Editing an antibody against a MarR family regulator

The starting design is an antibody Fv set against a DNA-binding transcriptional regulator of the MarR family from Actinomycetes. Its loops surround an arginine-rich stretch of the target with acidic and aromatic side chains, while CDR-H3 reaches across to the neighbouring helices. All structures and binding effects here are computed, not measured.

Target: MNHPRRELDPVIHSPVRFSVVAALSGVEQAEFRFIRDTVEVSDSALSQHVAALEQAGYVKVTKGRAGRRAKTWLALTESGRRAFTHHLAVLNRIATEPPQPPPEP

Starting design: VH: EVQLVQSGAEVKKPGESLKISCKGSGYDFTDGLIGWVRQMPGKGLEWMGDIFLDELKIYYSEKFKVQVTISADKSISTAYLQWSSLKASDTAMYYCARDSWWEGSPFYYWGQGTLVTVSS VL: DIVMTQTPLSLSVTPGQPASISCRSSQSLVDSDGDSQLHWYLQKPGQSPQLLIYEASERYEGVPDRFSGSGSGTDFTLKISRVEAEDVGVYYCMQTLEYPVTFGQGTKVEIK

Backbone model:
Amino acid sequence: MNHPRRELDPVIHSPVRFSVVAALSGVEQAEFRFIRDTVEVSDSALSQHVAALEQAGYVKVTKGRAGRRAKTWLALTESGRRAFTHHLAVLNRIATEPPQPPPEP
Amino acid sequence: EVQLVQSGAEVKKPGESLKISCKGSGYDFTDGLIGWVRQMPGKGLEWMGDIFLDELKIYYSEKFKVQVTISADKSISTAYLQWSSLKASDTAMYYCARDSWWEGSPFYYWGQGTLVTVSS
Amino acid sequence: DIVMTQTPLSLSVTPGQPASISCRSSQSLVDSDGDSQLHWYLQKPGQSPQLLIYEASERYEGVPDRFSGSGSGTDFTLKISRVEAEDVGVYYCMQTLEYPVTFGQGTKVEIK
Repeated sequence: MNHPRRELDPVIHSPVRFSVVAALSGVEQAEFRFIRDTVEVSDSALSQHVAALEQAGYVKVTKGRAGRRAKTWLALTESGRRAFTHHLAVLNRIATEPPQPPPEP
Repeated sequence: EVQLVQSGAEVKKPGESLKISCKGSGYDFTDGLIGWVRQMPGKGLEWMGDIFLDELKIYYSEKFKVQVTISADKSISTAYLQWSSLKASDTAMYYCARDSWWEGSPFYYWGQGTLVTVSS
Repeated sequence: DIVMTQTPLSLSVTPGQPASISCRSSQSLVDSDGDSQLHWYLQKPGQSPQLLIYEASERYEGVPDRFSGSGSGTDFTLKISRVEAEDVGVYYCMQTLEYPVTFGQGTKVEIK
């Protein structure tokens, strides 16, 4: 029997990326700046974390313009929503399941 | 890290052509735009034009529209500002600066500048 | 074209004292999302401009909290709560609501 921590998603198991995914989980999409302000990080830091989430297939990035102004929208993919739900379930198991003794010889 | 490295200072005579460069690194070059800004000696900042690097769409200041050509080569992550015939009044510092689709802040990073001196 | 007017054009400040720079636009800079497309830059002597404040009031990353921006519509203010020697240079406002992009004339800040 493997310890539940082995099921934790290393991409989601980051303070900033977990916070980003959690914020996106409650909406269909959000503007990049809204997520930046919610998780209280710089533009540069958020863009690096979003790139990692996008590379994992968890976040869809939509880019657009309002005239000269760049706008970037973020949304969880179906895969991202499932990965987040699973990650939360694993965290809850770690936090609430009693320790199991080692097998007897 | 983001970098915009501009080509070196130029000393030219009136009537000569010139193409200066701005090479981006440390980011997806096609993300957003590069703008060109002129600063004449002892003067303020003047916007010359923007190039959106995904589709190579260019917006010019009317003042500069017939005087310069803005272009880019995505394969080497480089934007260009070019004159076909320089005038003494083109003596200035020229900056490139970028916006990003990811960064909500305009011209958040600037190149070091290219000093162009045009004299007889 | 949107004309940007800065006042004062020159400011001499005792270190540790506050400074305030005004920027006025010839028309509203509020975009369709309700954001003011007005930004502040500092050009220190011999250096490229650097972003301080974007969208009137948002401090760019790494900018000290003694810098603040306020205003909406056509009247904007950059404040430095306590001027330090490293704050010397020329401050510019810039609008990006519509093309052409335009700058104010600049405000030179010096230490007394």

Numbering runs sequentially along each chain. Binder residues carry VH or VL, and all others belong to the target.

The first design combines VH W102L and VL D35W. The original tryptophan rests against target F32, S47, V50 and V61, and the aspartate forms salt bridges with R33 and R69. Would this variant lose grip on the target? No, its predicted grip stays about the same, and the starting design remains the running best. Leucine keeps F32 and S47, while the new tryptophan lies against R33. That packing may offset the lost contacts.

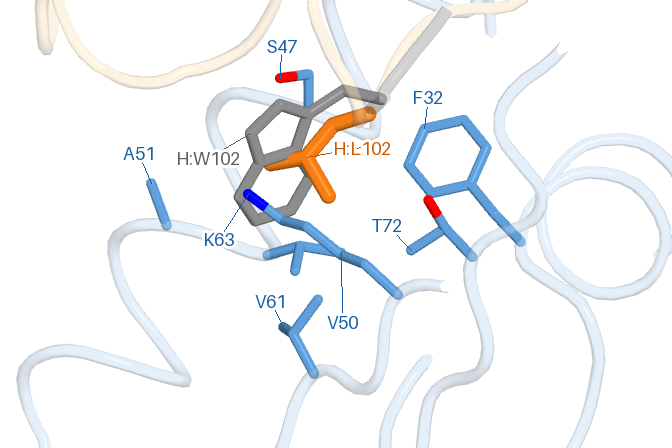
VH W102L near F32, S47, V50 and V61, with the old side chain gray, the new one orange and target residues blue. These views use one predicted model apiece and draw its polar contacts as dashes; some don't hold up in repeat predictions, and the text doesn't count them.

VH L33Y replaces a leucine lying against R68, and VH S100L replaces a serine with no lasting target contact. Does this design bind more or less avidly? Apparently neither, as modelled, so neither edit is kept. Tyrosine adds a hydrogen bond to R68, but VH D99 loses its salt bridge to that arginine, perhaps an even trade. The new leucine makes no lasting contact.

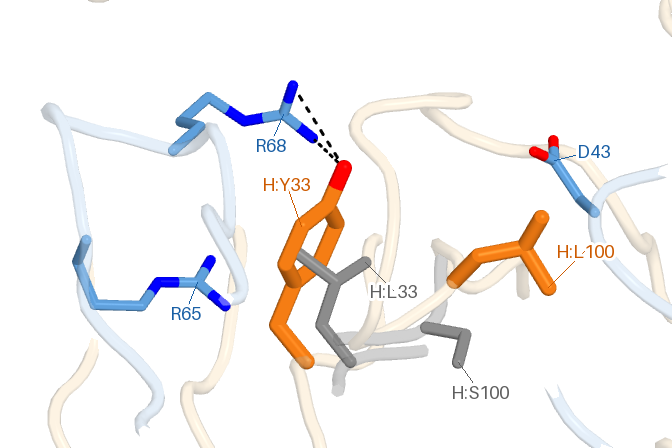
VH L33Y and VH S100L with target D43, R65 and R68.

VH F52Y and VL V101Y put tyrosines where phenylalanine meets R65 and R68 and valine meets R68. Is binding tighter or looser than in the running best? Looser, the prediction says. The variant cannot be placed reliably, so its contacts are unknown. The larger side chains may crowd R68.

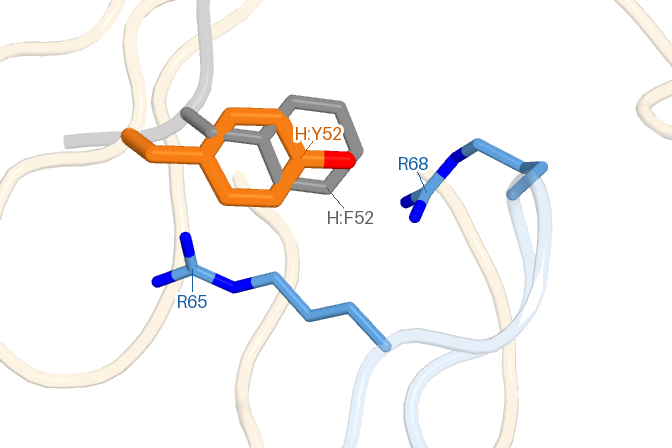
VH F52Y beside target R65 and R68.

VH G104R puts a long, positive side chain on a glycine that only grazes D43. Would it outcompete the running best? Plausibly not; they are predicted to be evenly matched, and glycine stays. The arginine forms a salt bridge with E31 and leans on R33, but repulsion from R33, R36 and R69 may cancel the gain.

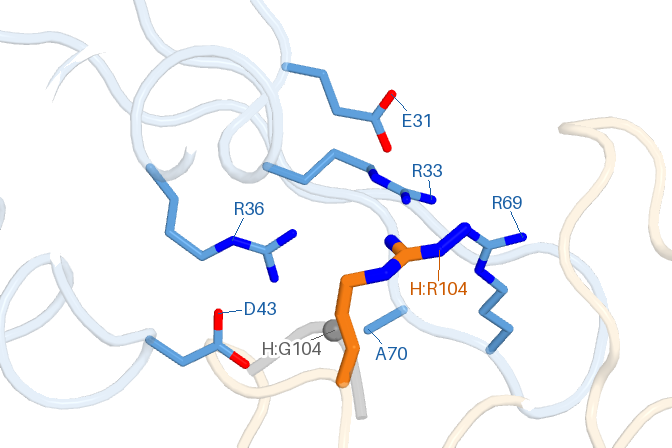
VH G104R among target E31, R33, R36, D43 and R69.

VH W102Y puts a smaller ring where tryptophan meets F32, S47, V50 and V61. Would the binder lose grip? No, its computed grip is about the same, and the edit is set aside. Like leucine, tyrosine retains F32 and S47, suggesting that the reach to the valines is dispensable.

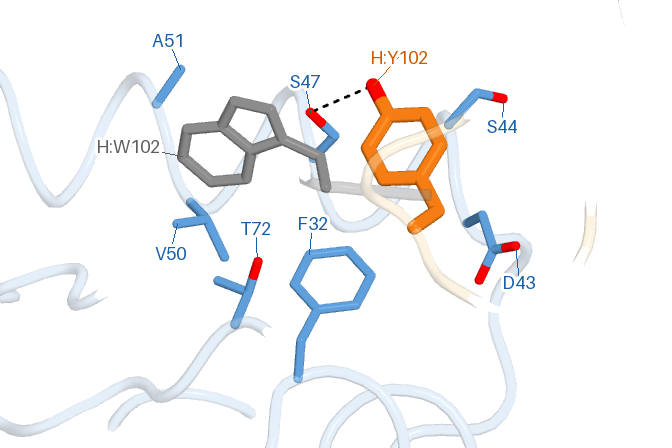
VH W102Y near target F32, S47 and V50.

VH S100Y enlarges a serine with no regular target partner, while VH F107Q replaces a ring resting on R68. Is binding more or less avid? Less avid in the prediction, with no dependable bound arrangement. Aromatic rings suit the flat, charged end of arginine, so losing one may hurt, though the added tyrosine could also be responsible.

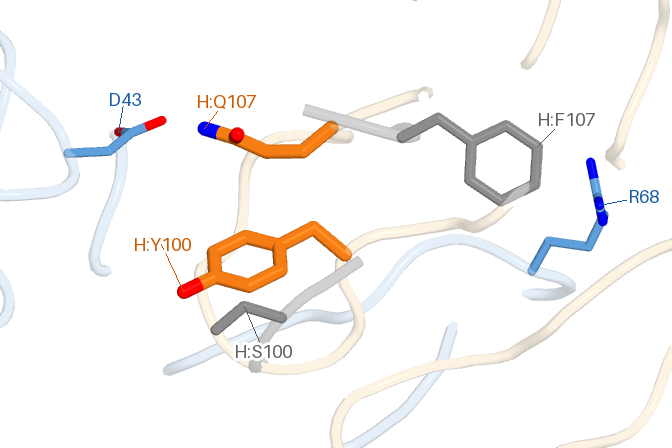
VH F107Q and VH S100Y with target D43 and R68.

VH L33Y returns, now with VL Q37W. The leucine contacts R68, and the glutamine just brushes R69. Does this design bind more tightly or more loosely? More loosely, as modelled, and its placement is uncertain. Since VH L33Y is tolerated in another pairing, suspicion falls on the bulky tryptophan, which is not tested alone.

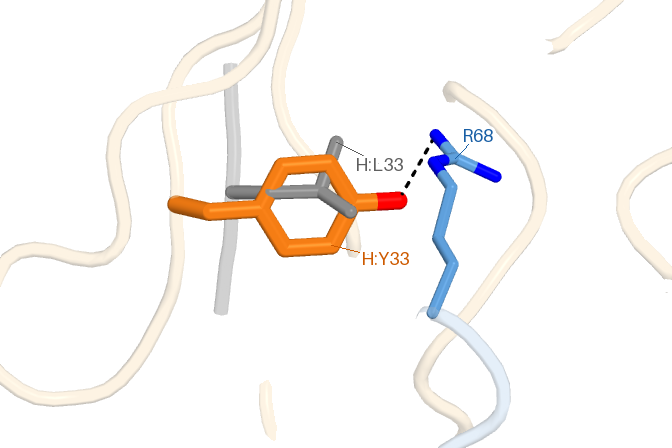
VH L33Y beside target R68.

VL D31E lengthens an acid that pairs with R69, and VL Y99Q removes a ring lying against R68. Would this variant outcompete the running best? No, it is predicted to lose. No trustworthy complex emerges, but a displaced charge or a thinner aromatic wall around R68 could be the cause.

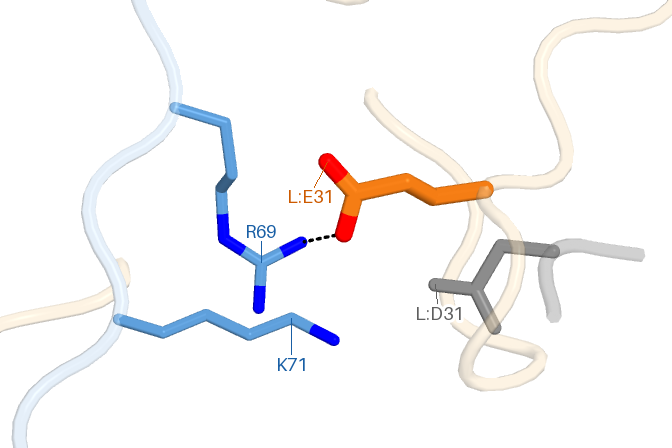
VL D31E near target R69 and K71.

VH W102T shrinks the side chain covering F32, S47, V50 and V61, while VH F107W enlarges a ring against R68. Would the binder lose grip? Yes, its grip is expected to loosen, and its contacts are unresolved. Threonine may be too short to do what leucine and tyrosine do, or tryptophan may not fit beside R68.

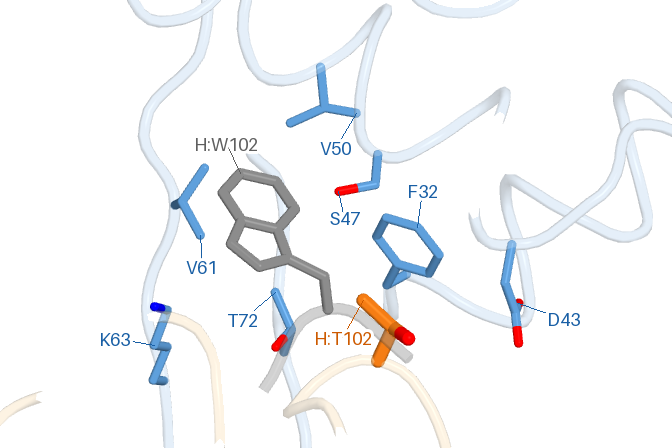
VH W102T near target F32, S47, V50 and V61.

VH D50Y replaces an aspartate salt-bridged to R68, and VH P106A replaces a proline that skims the same arginine. Does this design bind more or less avidly? Less avidly, it seems from the prediction, which leaves its position unsettled. Lost charge pairing and a more flexible CDR-H3 are both plausible causes.

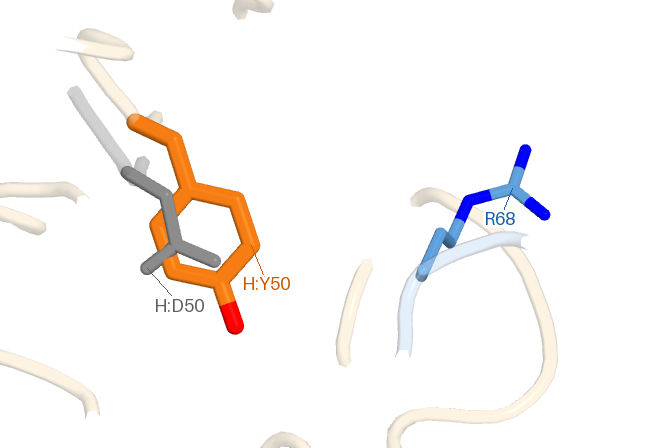
VH D50Y beside target R68.

VH E103S puts a small, neutral side chain in place of a glutamate close to D43. Is binding tighter or looser than in the running best? Far tighter, by prediction, and this becomes the running best. Serine hydrogen-bonds to D43 and makes a backbone hydrogen bond with R33. VL E61 also gains a hydrogen bond to the backbone of D43, though their negative charges now sit close. The likely benefit is that a repelling acid gives way to a hydroxyl that can partner D43.

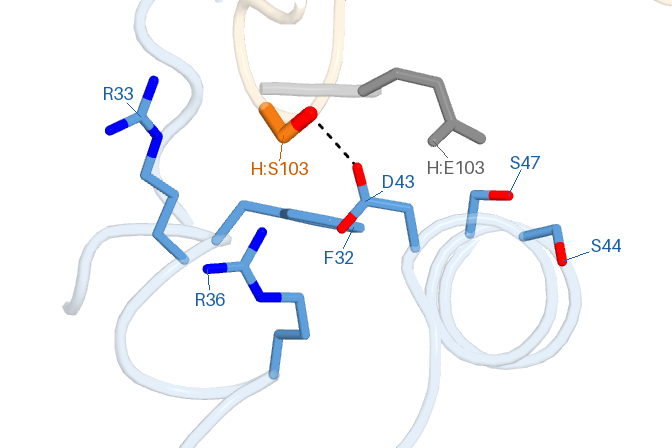
VH E103S among target R33, R36, D43 and S44.

VH S105I replaces a serine at the fringe of D43, and VL L97D replaces a leucine with no lasting target contact. Would this variant outcompete the running best? Yes, it is predicted to, and both edits are carried forward. Isoleucine settles against D43, while the new aspartate finds no partner. VH S100 gains a hydrogen bond to D43, VH W102 gains a backbone hydrogen bond with T72, and the VL E61 charge no longer crowds D43. CDR-H3 may be better seated, though the edits' effects cannot be separated here.

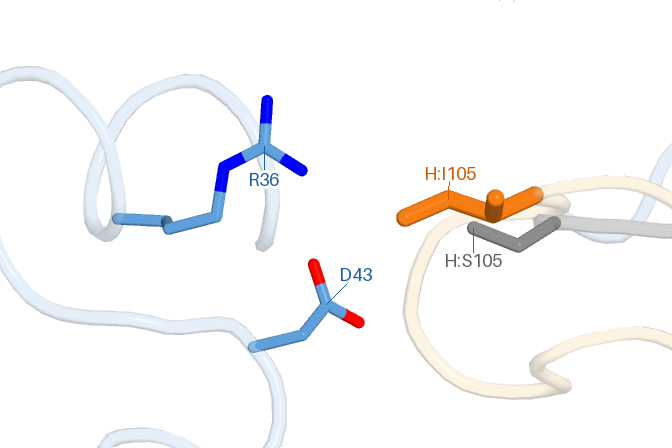
VH S105I near target R36 and D43.

VL S36N changes a serine that does not regularly touch the target. Would the binder lose grip? No, its modelled grip holds about level, and serine stays. Asparagine also lacks a partner. VH W101 trades R65 and A70 for V61 and T72, apparently at little cost.

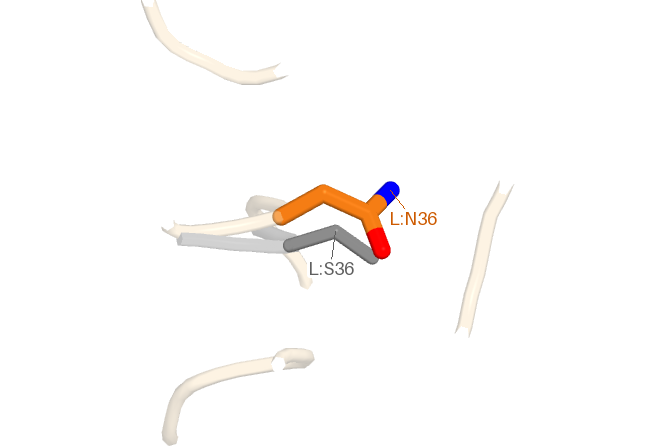
VL S36N, with no target residue near enough to draw.

VH W101N replaces a tryptophan that lies along K63, R65 and A70 and has a backbone hydrogen bond with T72. With it, VH G104K replaces a glycine brushing R33, R69 and A70. Is binding more or less avid? Far less avid, as computed, with no reliable placement. Losing the broad ring is a likely cause, since arginine at VH 104 is tolerated in the starting design, but lysine among positive charges may contribute.

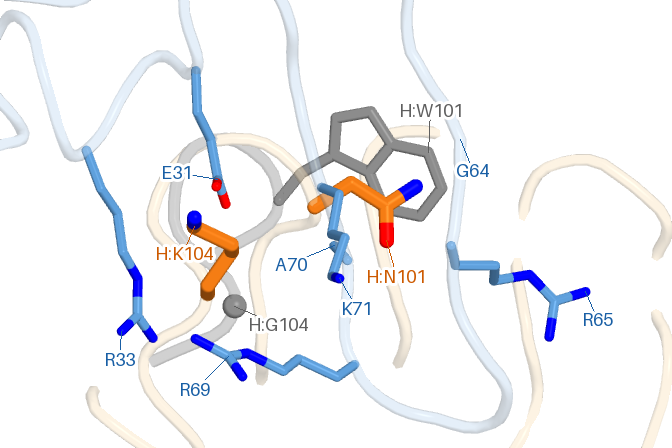
VH W101N and VH G104K laid onto the earlier design's pose, with target R33, R65, R69 and A70.

VH D31A replaces an acid paired with K63, and VL Y54L replaces a framework tyrosine hydrogen-bonded to R36. Does this design bind more tightly or more loosely? More loosely, the prediction says. Neither new side chain engages the target, VH S100 loses its bond to D43, and VH W101 leaves R65 and A70. A new salt bridge from VL E58 to R36 and a backbone hydrogen bond between VH W101 and K63 seem not to compensate.

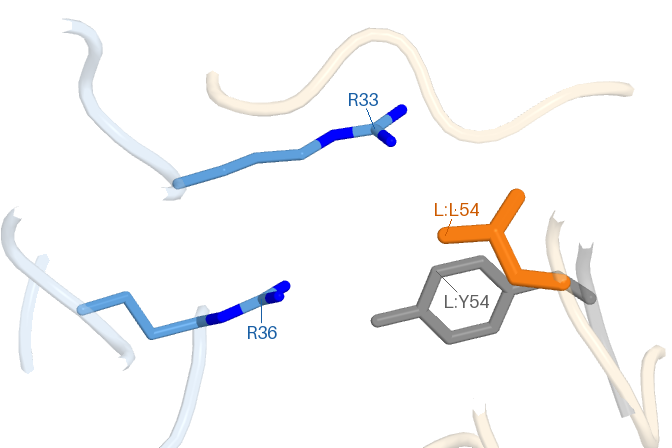
VL Y54L near target R33 and R36.

VH G104S adds a small polar side chain where glycine grazes R33, R69 and A70. Would it outcompete the running best? No, it is expected to lose. Serine touches A70 and hydrogen-bonds to its backbone, but VH W101 loses its backbone bond with T72. The loop may shift unfavorably, although the earlier tolerance of arginine argues against size alone as the cause.

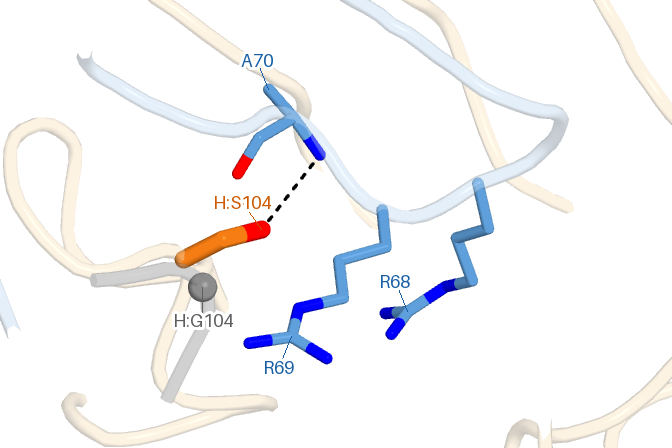
VH G104S beside target R68, R69 and A70.

VH I105S restores serine where isoleucine rests on D43, and VL S36D adds an acid at a position with no regular contact. Would the binder lose grip? Yes, its predicted grip loosens. Serine scarcely reaches D43, the aspartate finds no partner, and VH S100 loses its bond to D43. Weaker support around D43 may be the reason.

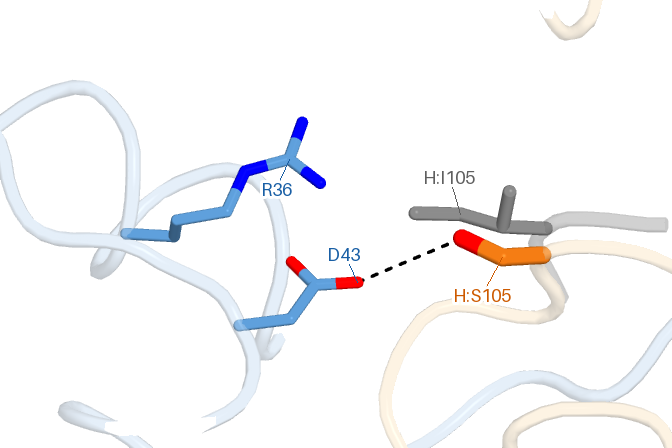
VH I105S near target R36 and D43.

VH I34M changes an isoleucine without a lasting target contact, while VH I105S again replaces the one against D43. Is binding more or less avid? Less avid, as modelled. Methionine gains no contact and serine only skims D43. VH W101 slips from R65 and A70, and VL V101 from R68. Both reversions point to a role for VH I105, though each carries another edit.

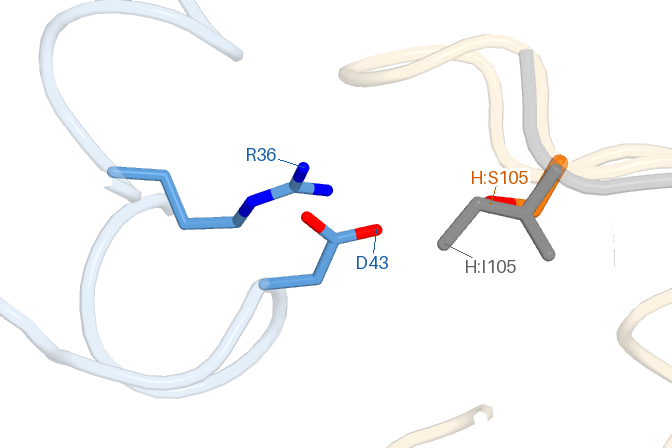
VH I105S with target R36 and D43.

The best design overall carries VH E103S, VH S105I and VL L97D. It is predicted to bind far better than the starting design, with moderate confidence in the modelled interface.

Final design: VH: EVQLVQSGAEVKKPGESLKISCKGSGYDFTDGLIGWVRQMPGKGLEWMGDIFLDELKIYYSEKFKVQVTISADKSISTAYLQWSSLKASDTAMYYCARDSWWSGIPFYYWGQGTLVTVSS VL: DIVMTQTPLSLSVTPGQPASISCRSSQSLVDSDGDSQLHWYLQKPGQSPQLLIYEASERYEGVPDRFSGSGSGTDFTLKISRVEAEDVGVYYCMQTDEYPVTFGQGTKVEIK

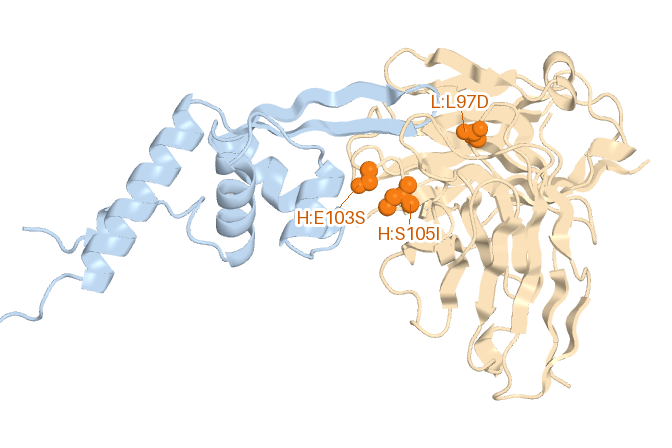
The whole final complex, with the target pale blue, the binder pale orange and side chains that differ from the start as orange spheres.

The predictions favor a binder that matches this target's charges locally. R68 is held by the acids VH D50 and VH D99 and the rings of VH F52, VH F107 and VL Y99. VL D31, VL D33, VL D35 and VL E55 meet R69, while VH D31 pairs with K63 and VL Y54 with R36. Near the acidic D43, the preference turns to neutral side chains: most clearly serine at VH 103, and probably isoleucine at VH 105.

The predictions also favor keeping tryptophan at VH 101, glycine at VH 104, and a sizeable hydrophobic or aromatic side chain at VH 102, where tryptophan, tyrosine and leucine all appear to serve. They argue against an acid at VH 103 and, on the less certain evidence of paired edits, against stripping rings or acids from around R68 or crowding that site.